Q: How does a small helical binder hold a site that mixes acidic and basic side chains with aromatic rings and exposed loop backbone? The target is a GNAT family N-acetyltransferase, and the binder is a 92-residue minibinder.

Target sequence: MPSLIHLDSVKETDASNLVRLYTDPKVRAYLGGPLDLEAAVQRAQLDISAEREIPFWVVRSRLGEHFAGVVSFDTHHDGFDVEVSYELLPEHCGKGYATEALTLALQYAREGLALKRVIAETQSRNEASIRLLNRVGMTLEREVVRFGHAQSIYVTTW

Starting binder: MPFDALLRTLSSEEFRYLMREFKTFLSNMYKNGKITKRQYELFIKVADALEKIGPYDPSFDDAFDASSEGFSDSQKKLFFRLLASFIRNFNR

Computed backbone of the complex, before any changes:
Amino acid sequence: MPSLIHLDSVKETDASNLVRLYTDPKVRAYLGGPLDLEAAVQRAQLDISAEREIPFWVVRSRLGEHFAGVVSFDTHHDGFDVEVSYELLPEHCGKGYATEALTLALQYAREGLALKRVIAETQSRNEASIRLLNRVGMTLEREVVRFGHAQSIYVTTW
Amino acid sequence: MPFDALLRTLSSEEFRYLMREFKTFLSNMYKNGKITKRQYELFIKVADALEKIGPYDPSFDDAFDASSEGFSDSQKKLFFRLLASFIRNFNR
């Protein structure tokens, strides 16, 4: 299958697209809502300048090299697990980009980082995200409540 | 502080809740061997100071500077990375 996207290092020139991602109400619908502009600029600057041992990538379409979104790893709030997170701009949804981005990210976690497990957390009502997590082979591990929202925690192990 | 605007999106009560949860996160990281005992002790001291002052107080940056006095550059960078990572996924 031809690749639809590639995962790229974040660059200074991505700043405006990151700010757009973090201020978009559709992108942020299940992520606590859009950030105001100053907060989004600070988050974008942290994304660009952060020293990392685990990846933060931009999802770029191969056709046109458009910024489509981000996929990244972080330490989960449990203080132990590595979690994968992803956010795409609305015009880049429904094209298989998130599926391919997560597949590549999980492959890197297994092969490049030698991880034995990765989790993802999403609001339980985020049906599109849950379908995506199932599609990439993750399975429901547990549910928690945070900030009044039921959260589903999905896992993959190797 | 590089993310004071992010923190200012929270009400005072939300900020205190975030900082309490961040201290629990640091405790868990220490228990799981992700940070050393010394790192945990230093970072809790800073988190306590920031929680007390709050991000709306004009002395907030001074509180960070005072409580992190004596941190190496790498310790400051690690603290910022952990807090930024925690904030990224806090409200979802």

A: It has to match charges and hydrogen bonds while covering the nonpolar patches. All structures and binding effects here are computed, and none is measured. Each trial edits the baseline, the best binder so far.

Q: Could N32->H, N89->H and N91->G boost binding?

A: Yes, they likely do, and all three enter the baseline. In helix 5, H89 trades a hydrogen bond to target E83 for one to D74, and rests against target D74, H77 and E83. H32 keeps the contact with target F80, while G91 gives up a backbone bond to target G32. Broader contact at position 89 may help, but no edit is isolated.

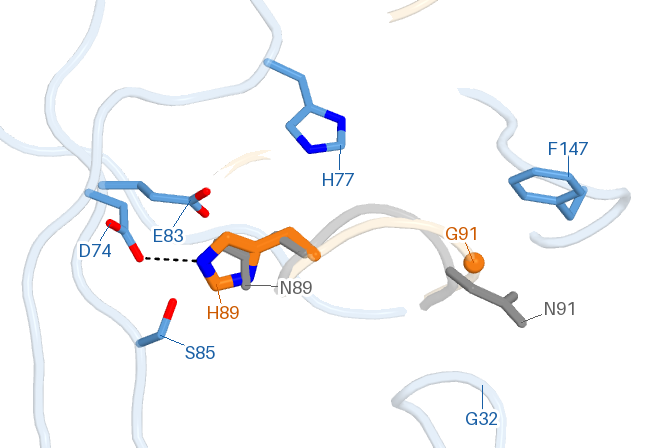
N89->H and N91->G near target G32, D74, H77 and E83, with old side chains gray, new ones orange and target residues blue. Throughout, dashed lines are the polar contacts of just the one model drawn; a bond that most other predictions lack is treated as absent in the text.

Q: Does R92->K weaken or strengthen the association?

A: It is predicted to weaken it greatly. The binder's terminal arginine forms salt bridges with target E83 and E121, and lysine keeps only the E83 bridge. Arginine's broad guanidinium group probably spans these acids better.

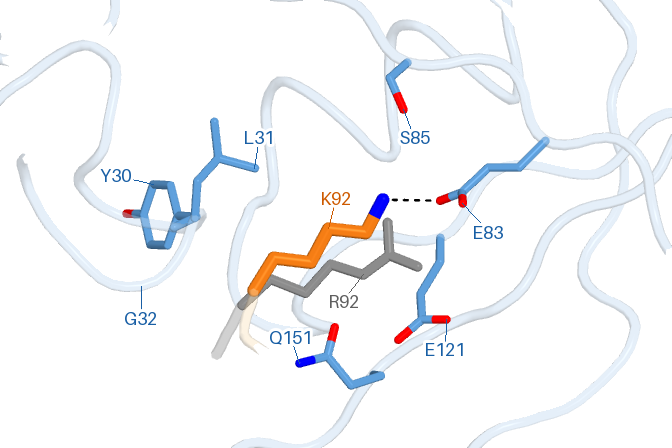
R92->K near target L31, E83, E121 and Q151.

Q: Give me a call on N28->R, G91->Q and R92->K: keep, cut or indifferent?

A: Cut; predicted binding is far worse. Binder R28 bonds to the backbone of target H77, and Q91 restores the backbone bond to target G32. But K92 again lacks the bridge to target E121, a plausible cause of the decline.

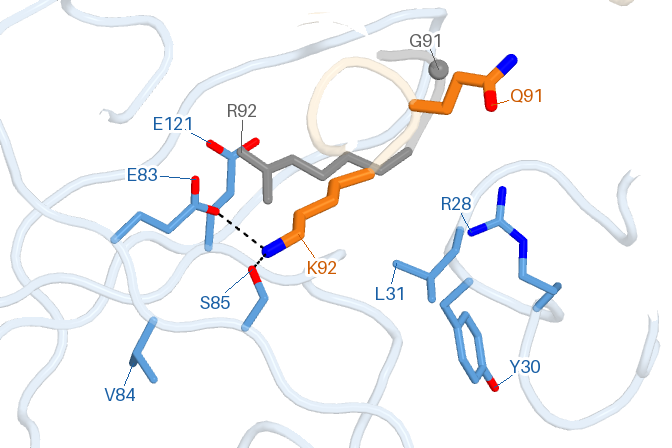
R92->K and G91->Q near target L31, E83, S85 and E121.

Q: Assume K34->L is introduced. Is binding predicted to drop?

A: Yes, sharply. Either side chain in this binder loop lies against target F80, but elsewhere binder K77 loses its salt bridge to target E51. The local contacts don't explain the drop, though nonpolar contact alone seems insufficient here.

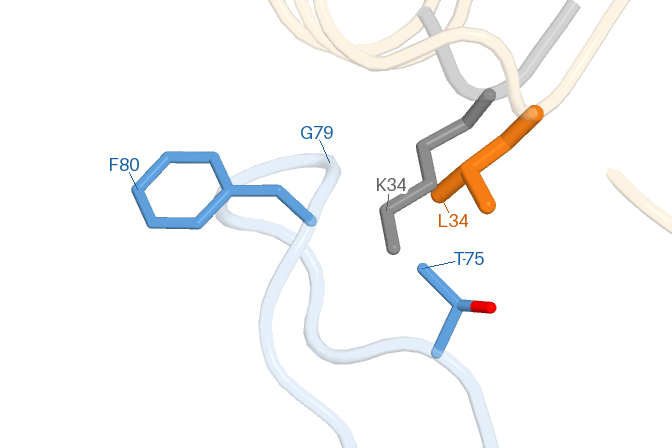
K34->L beside target G79 and F80.

Q: Which binds more tightly, the baseline or a variant with L6->I, K34->W and S85->Y?

A: The baseline, by a wide predicted margin. The variant has no reliable pose. In the baseline, L6 touches target A39 and R43, K34 touches target F80, and binder S85 hydrogen-bonds to target D74. Bulky rings may fit poorly, but the blame can't be assigned.

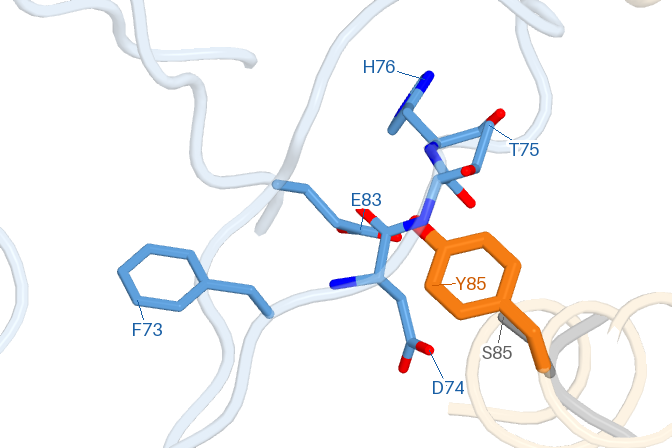
S85->Y near target D74, T75 and H76, with the variant laid onto the baseline's pose.

Q: Could you check whether N28->I gives the target a stronger partner?

A: No, a much weaker one is predicted, with no dependable placement. N28 in helix 2 only grazes target D78 and G79, so lost contacts explain little. A branched nonpolar side chain may suit this polar loop edge badly.

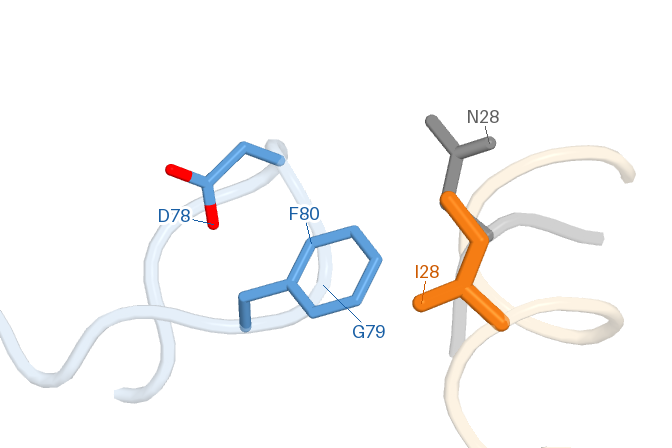
N28->I near target D78, G79 and F80.

Q: Could F25->L, K34->E and F86->L improve binding?

A: No, they likely reduce it greatly, and the pose becomes uncertain. Baseline F25 covers target T75, H77 and G79, and F86 also meets H77. The edits remove both rings and reverse the charge beside target F80, and any of these could matter.

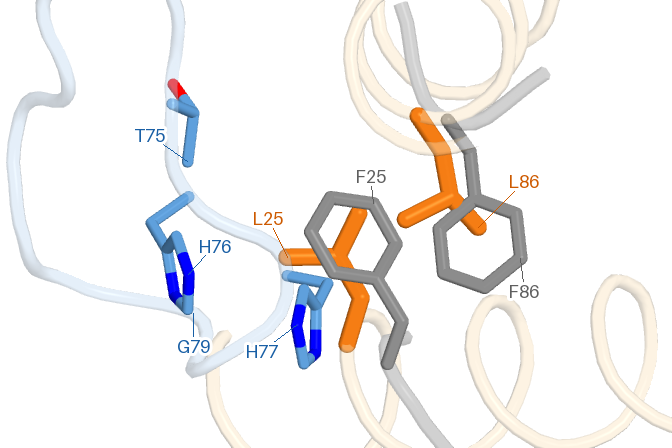
F25->L and F86->L near target T75, H76, H77 and G79.

Q: Do T24->E, M29->L and K34->R weaken or strengthen the association?

A: They strengthen it in the prediction, and all are carried forward. R34 retains contact with target F80 and adds a hydrogen bond to its backbone. L29 touches target G79 as methionine does, and E24 just reaches target H77. Binder N28 also gains a bond to the H77 backbone. A better grip on this loop may be the shared effect.

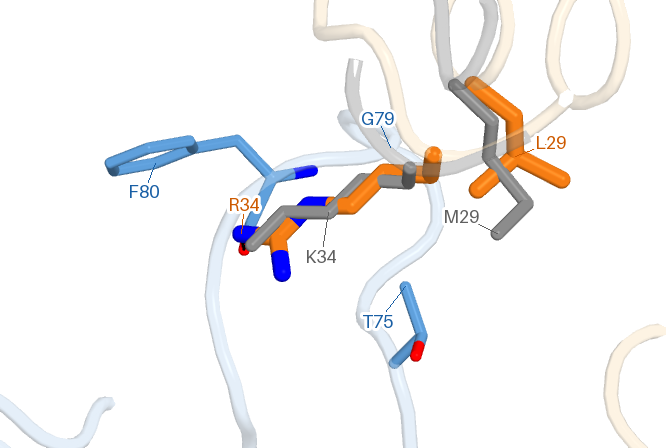
K34->R and M29->L near target T75, G79 and F80.

Q: Keep, cut or indifferent on D4->N, G91->E and R92->K?

A: Cut; modelled binding falls steeply. E91 gains salt bridges to target R28 and R43, but N4 loses aspartate's hydrogen bonds to target Q42, and K92 forfeits the bridge to target E121. Binder H89 also lets go of target D74. The new charge pairs apparently cannot make up the losses.

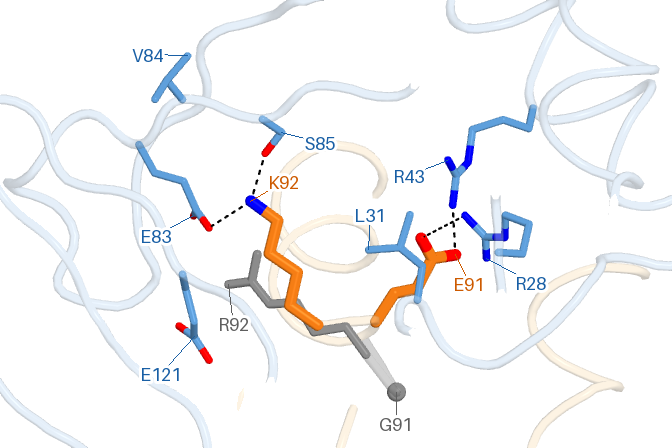
R92->K and G91->E near target R28, R43, E83 and E121.

Q: With F3->L, R81->A and F90->L, is binding predicted to drop?

A: Yes, heavily, and no trustworthy pose emerges. Baseline F3 rests on target L46 and F90 on target F147, while R81 skims target E51 and E53. Smaller nonpolar surfaces or the missing positive charge could be responsible.

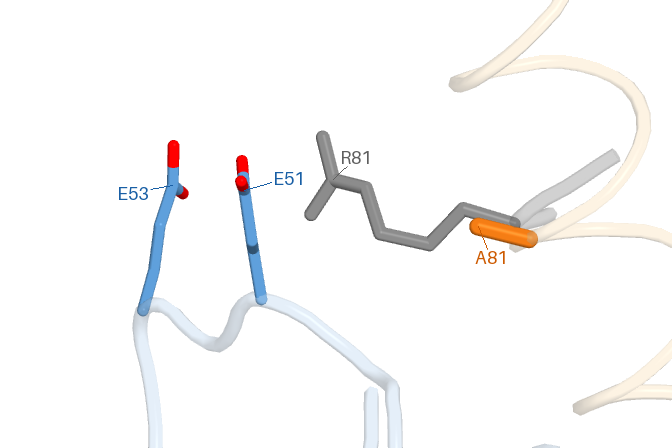
R81->A near target E51 and E53, with the variant laid onto the baseline's pose.

Q: Compare F86->H with the baseline: which binds more tightly?

A: The variant is predicted to, and it becomes the baseline. In helix 5, histidine makes less contact with target H77 than phenylalanine does, while binder E24 settles against H77. A smaller, polar ring may leave room for that, though the contacts don't clearly account for the gain.

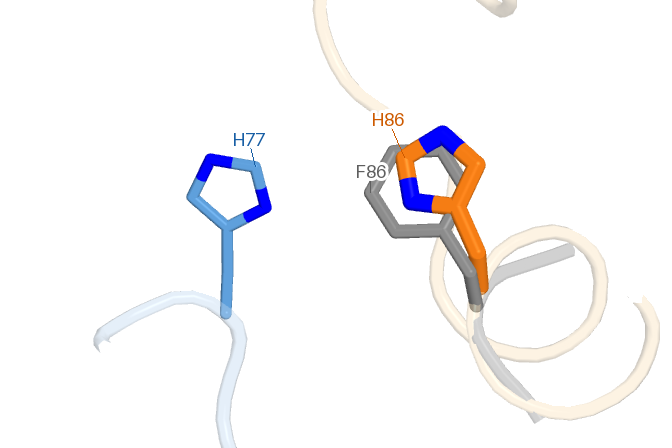
F86->H beside target H77.

Q: Does E21->G give the target a stronger partner?

A: No, the prediction is a weaker one. E21 lies against target H77, which glycine hardly reaches. Glycine may also loosen helix 2, and backbone bonds gained at target Q42 and G32 seem not to compensate.

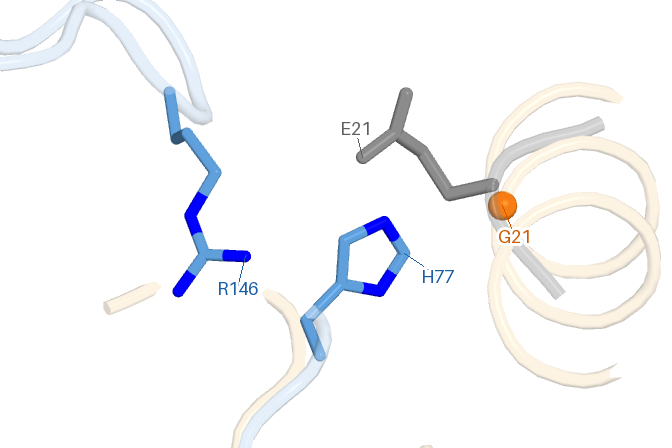
E21->G near target H77 and R146.

Q: Could A5->W, L6->G and R88->Y boost binding?

A: No, they likely cut it severely. In helix 1, A5 nestles against target E38, A39 and Q42, whereas tryptophan finds no stable contact, and G6 loses leucine's hold on target L35. Y88 bonds to target E87 but gives up arginine's salt bridge to target D47 and hydrogen bond to Y22. Both regions may contribute.

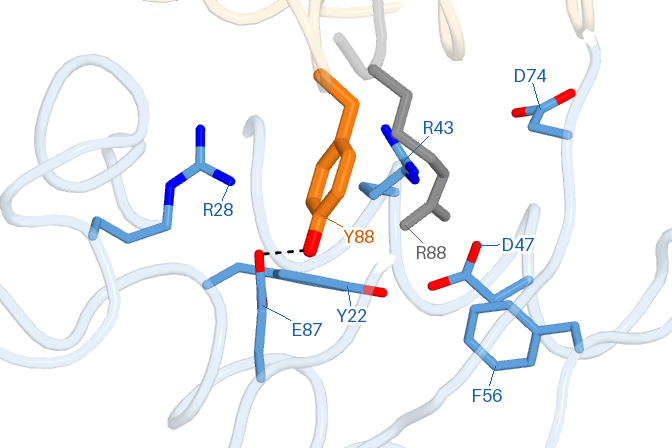
R88->Y near target Y22, R43, D47 and E87.

Q: Does F90->L alone weaken or strengthen the association?

A: It is expected to weaken it. Leucine in the binder's tail still touches target F147, but neighbouring H89 loses its packing against target D74. An aromatic ring probably fits F147 better and helps position the tail.

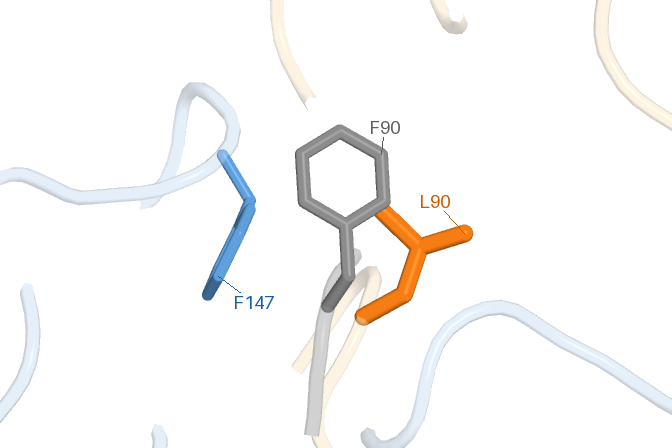
F90->L beside target F147.

Q: What is the call on L29->F, R88->Y and H89->Y?

A: Cut; computed binding is much worse. F29 contacts target T75 in place of G79. Y88 touches more of the target but again lacks the D47 bridge, and Y89 leaves target D74 for target L31 and S85. Added aromatic surface seems a poor exchange for those polar pairings.

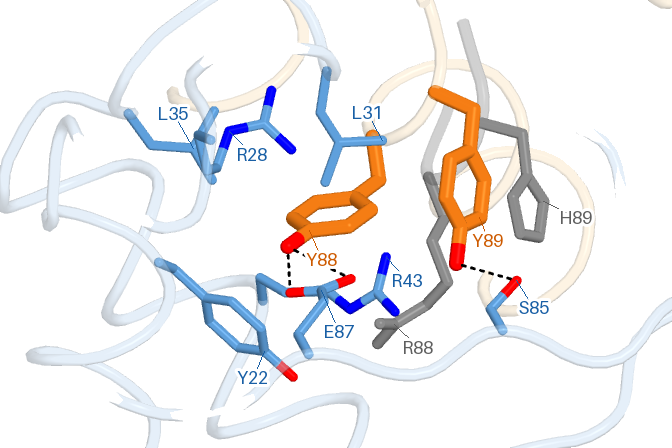
R88->Y and H89->Y near target Y22, L31, R43, S85 and E87.

Q: Assume A5->L, H89->R and G91->H are introduced. Does predicted binding drop?

A: Yes, by a lot. R89 forms salt bridges with target D74 and E83, and H91 bonds to the backbone of target G32. However, L5 loses alanine's contacts with target E38 and A39, and binder R88 loses its bond to target Y22. Larger side chains may displace their neighbours, though the cause is unresolved.

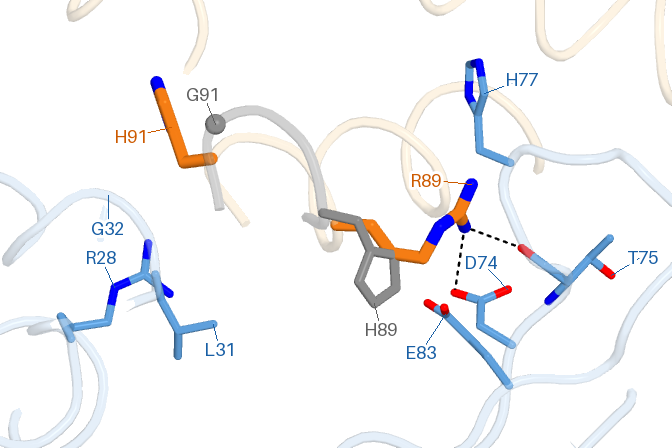
H89->R and G91->H near target G32, D74, T75 and E83.

Q: Which binds more tightly, R34->Y or the baseline?

A: The baseline is predicted to, by far. Tyrosine lies against target G79 and F80 but lacks arginine's hydrogen bond to the F80 backbone. Together with the leucine result, this suggests that position 34 prefers a long, positively charged side chain.

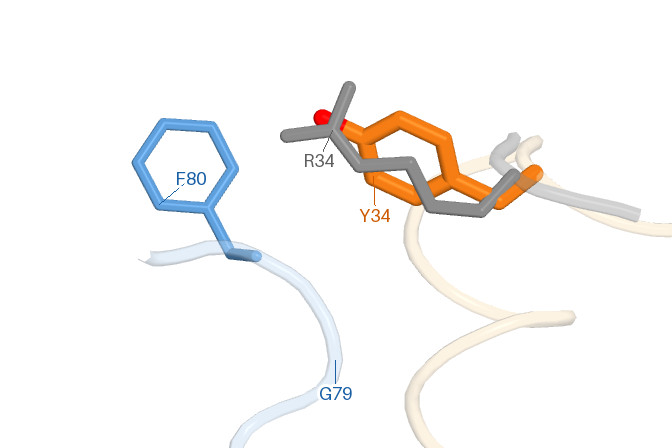
R34->Y beside target G79 and F80.

Q: Which design is best overall?

A: The one carrying T24->E, M29->L, N32->H, K34->R, F86->H, N89->H and N91->G. Its predicted binding is far better than the starting binder's, and its modelled interface is confident.

Final binder: MPFDALLRTLSSEEFRYLMREFKEFLSNLYKHGRITKRQYELFIKVADALEKIGPYDPSFDDAFDASSEGFSDSQKKLFFRLLASHIRHFGR

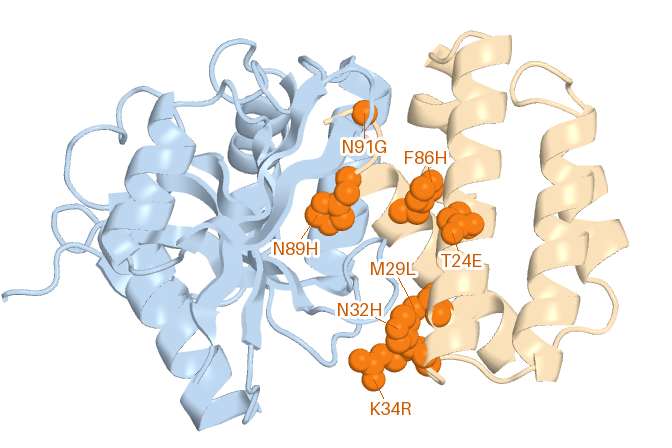
The final complex, with the target pale blue, the binder pale orange and side chains that differ from the start as orange spheres.

Q: What does this target want from a binder?

A: Edits made singly give the clearest guidance. The predictions favor arginine at binder position 92 for target E83 and E121, a basic residue at 34 beside target F80, and an aromatic ring at 90 against target F147. Around the target's H77 loop, they favor glutamate over glycine at 21, asparagine over isoleucine at 28, and histidine over phenylalanine at 86.

Grouped edits suggest, less firmly, keeping binder R88 for target D47 and Y22, H89 for target D74, and F25 against target T75 and H77. They also support D4, a small residue at 5 and leucine at 6 along the target's L35 to Q42 stretch. The predictions argue against lysine at 92, leucine or tyrosine at 34, and added bulk that sacrifices an existing polar pairing.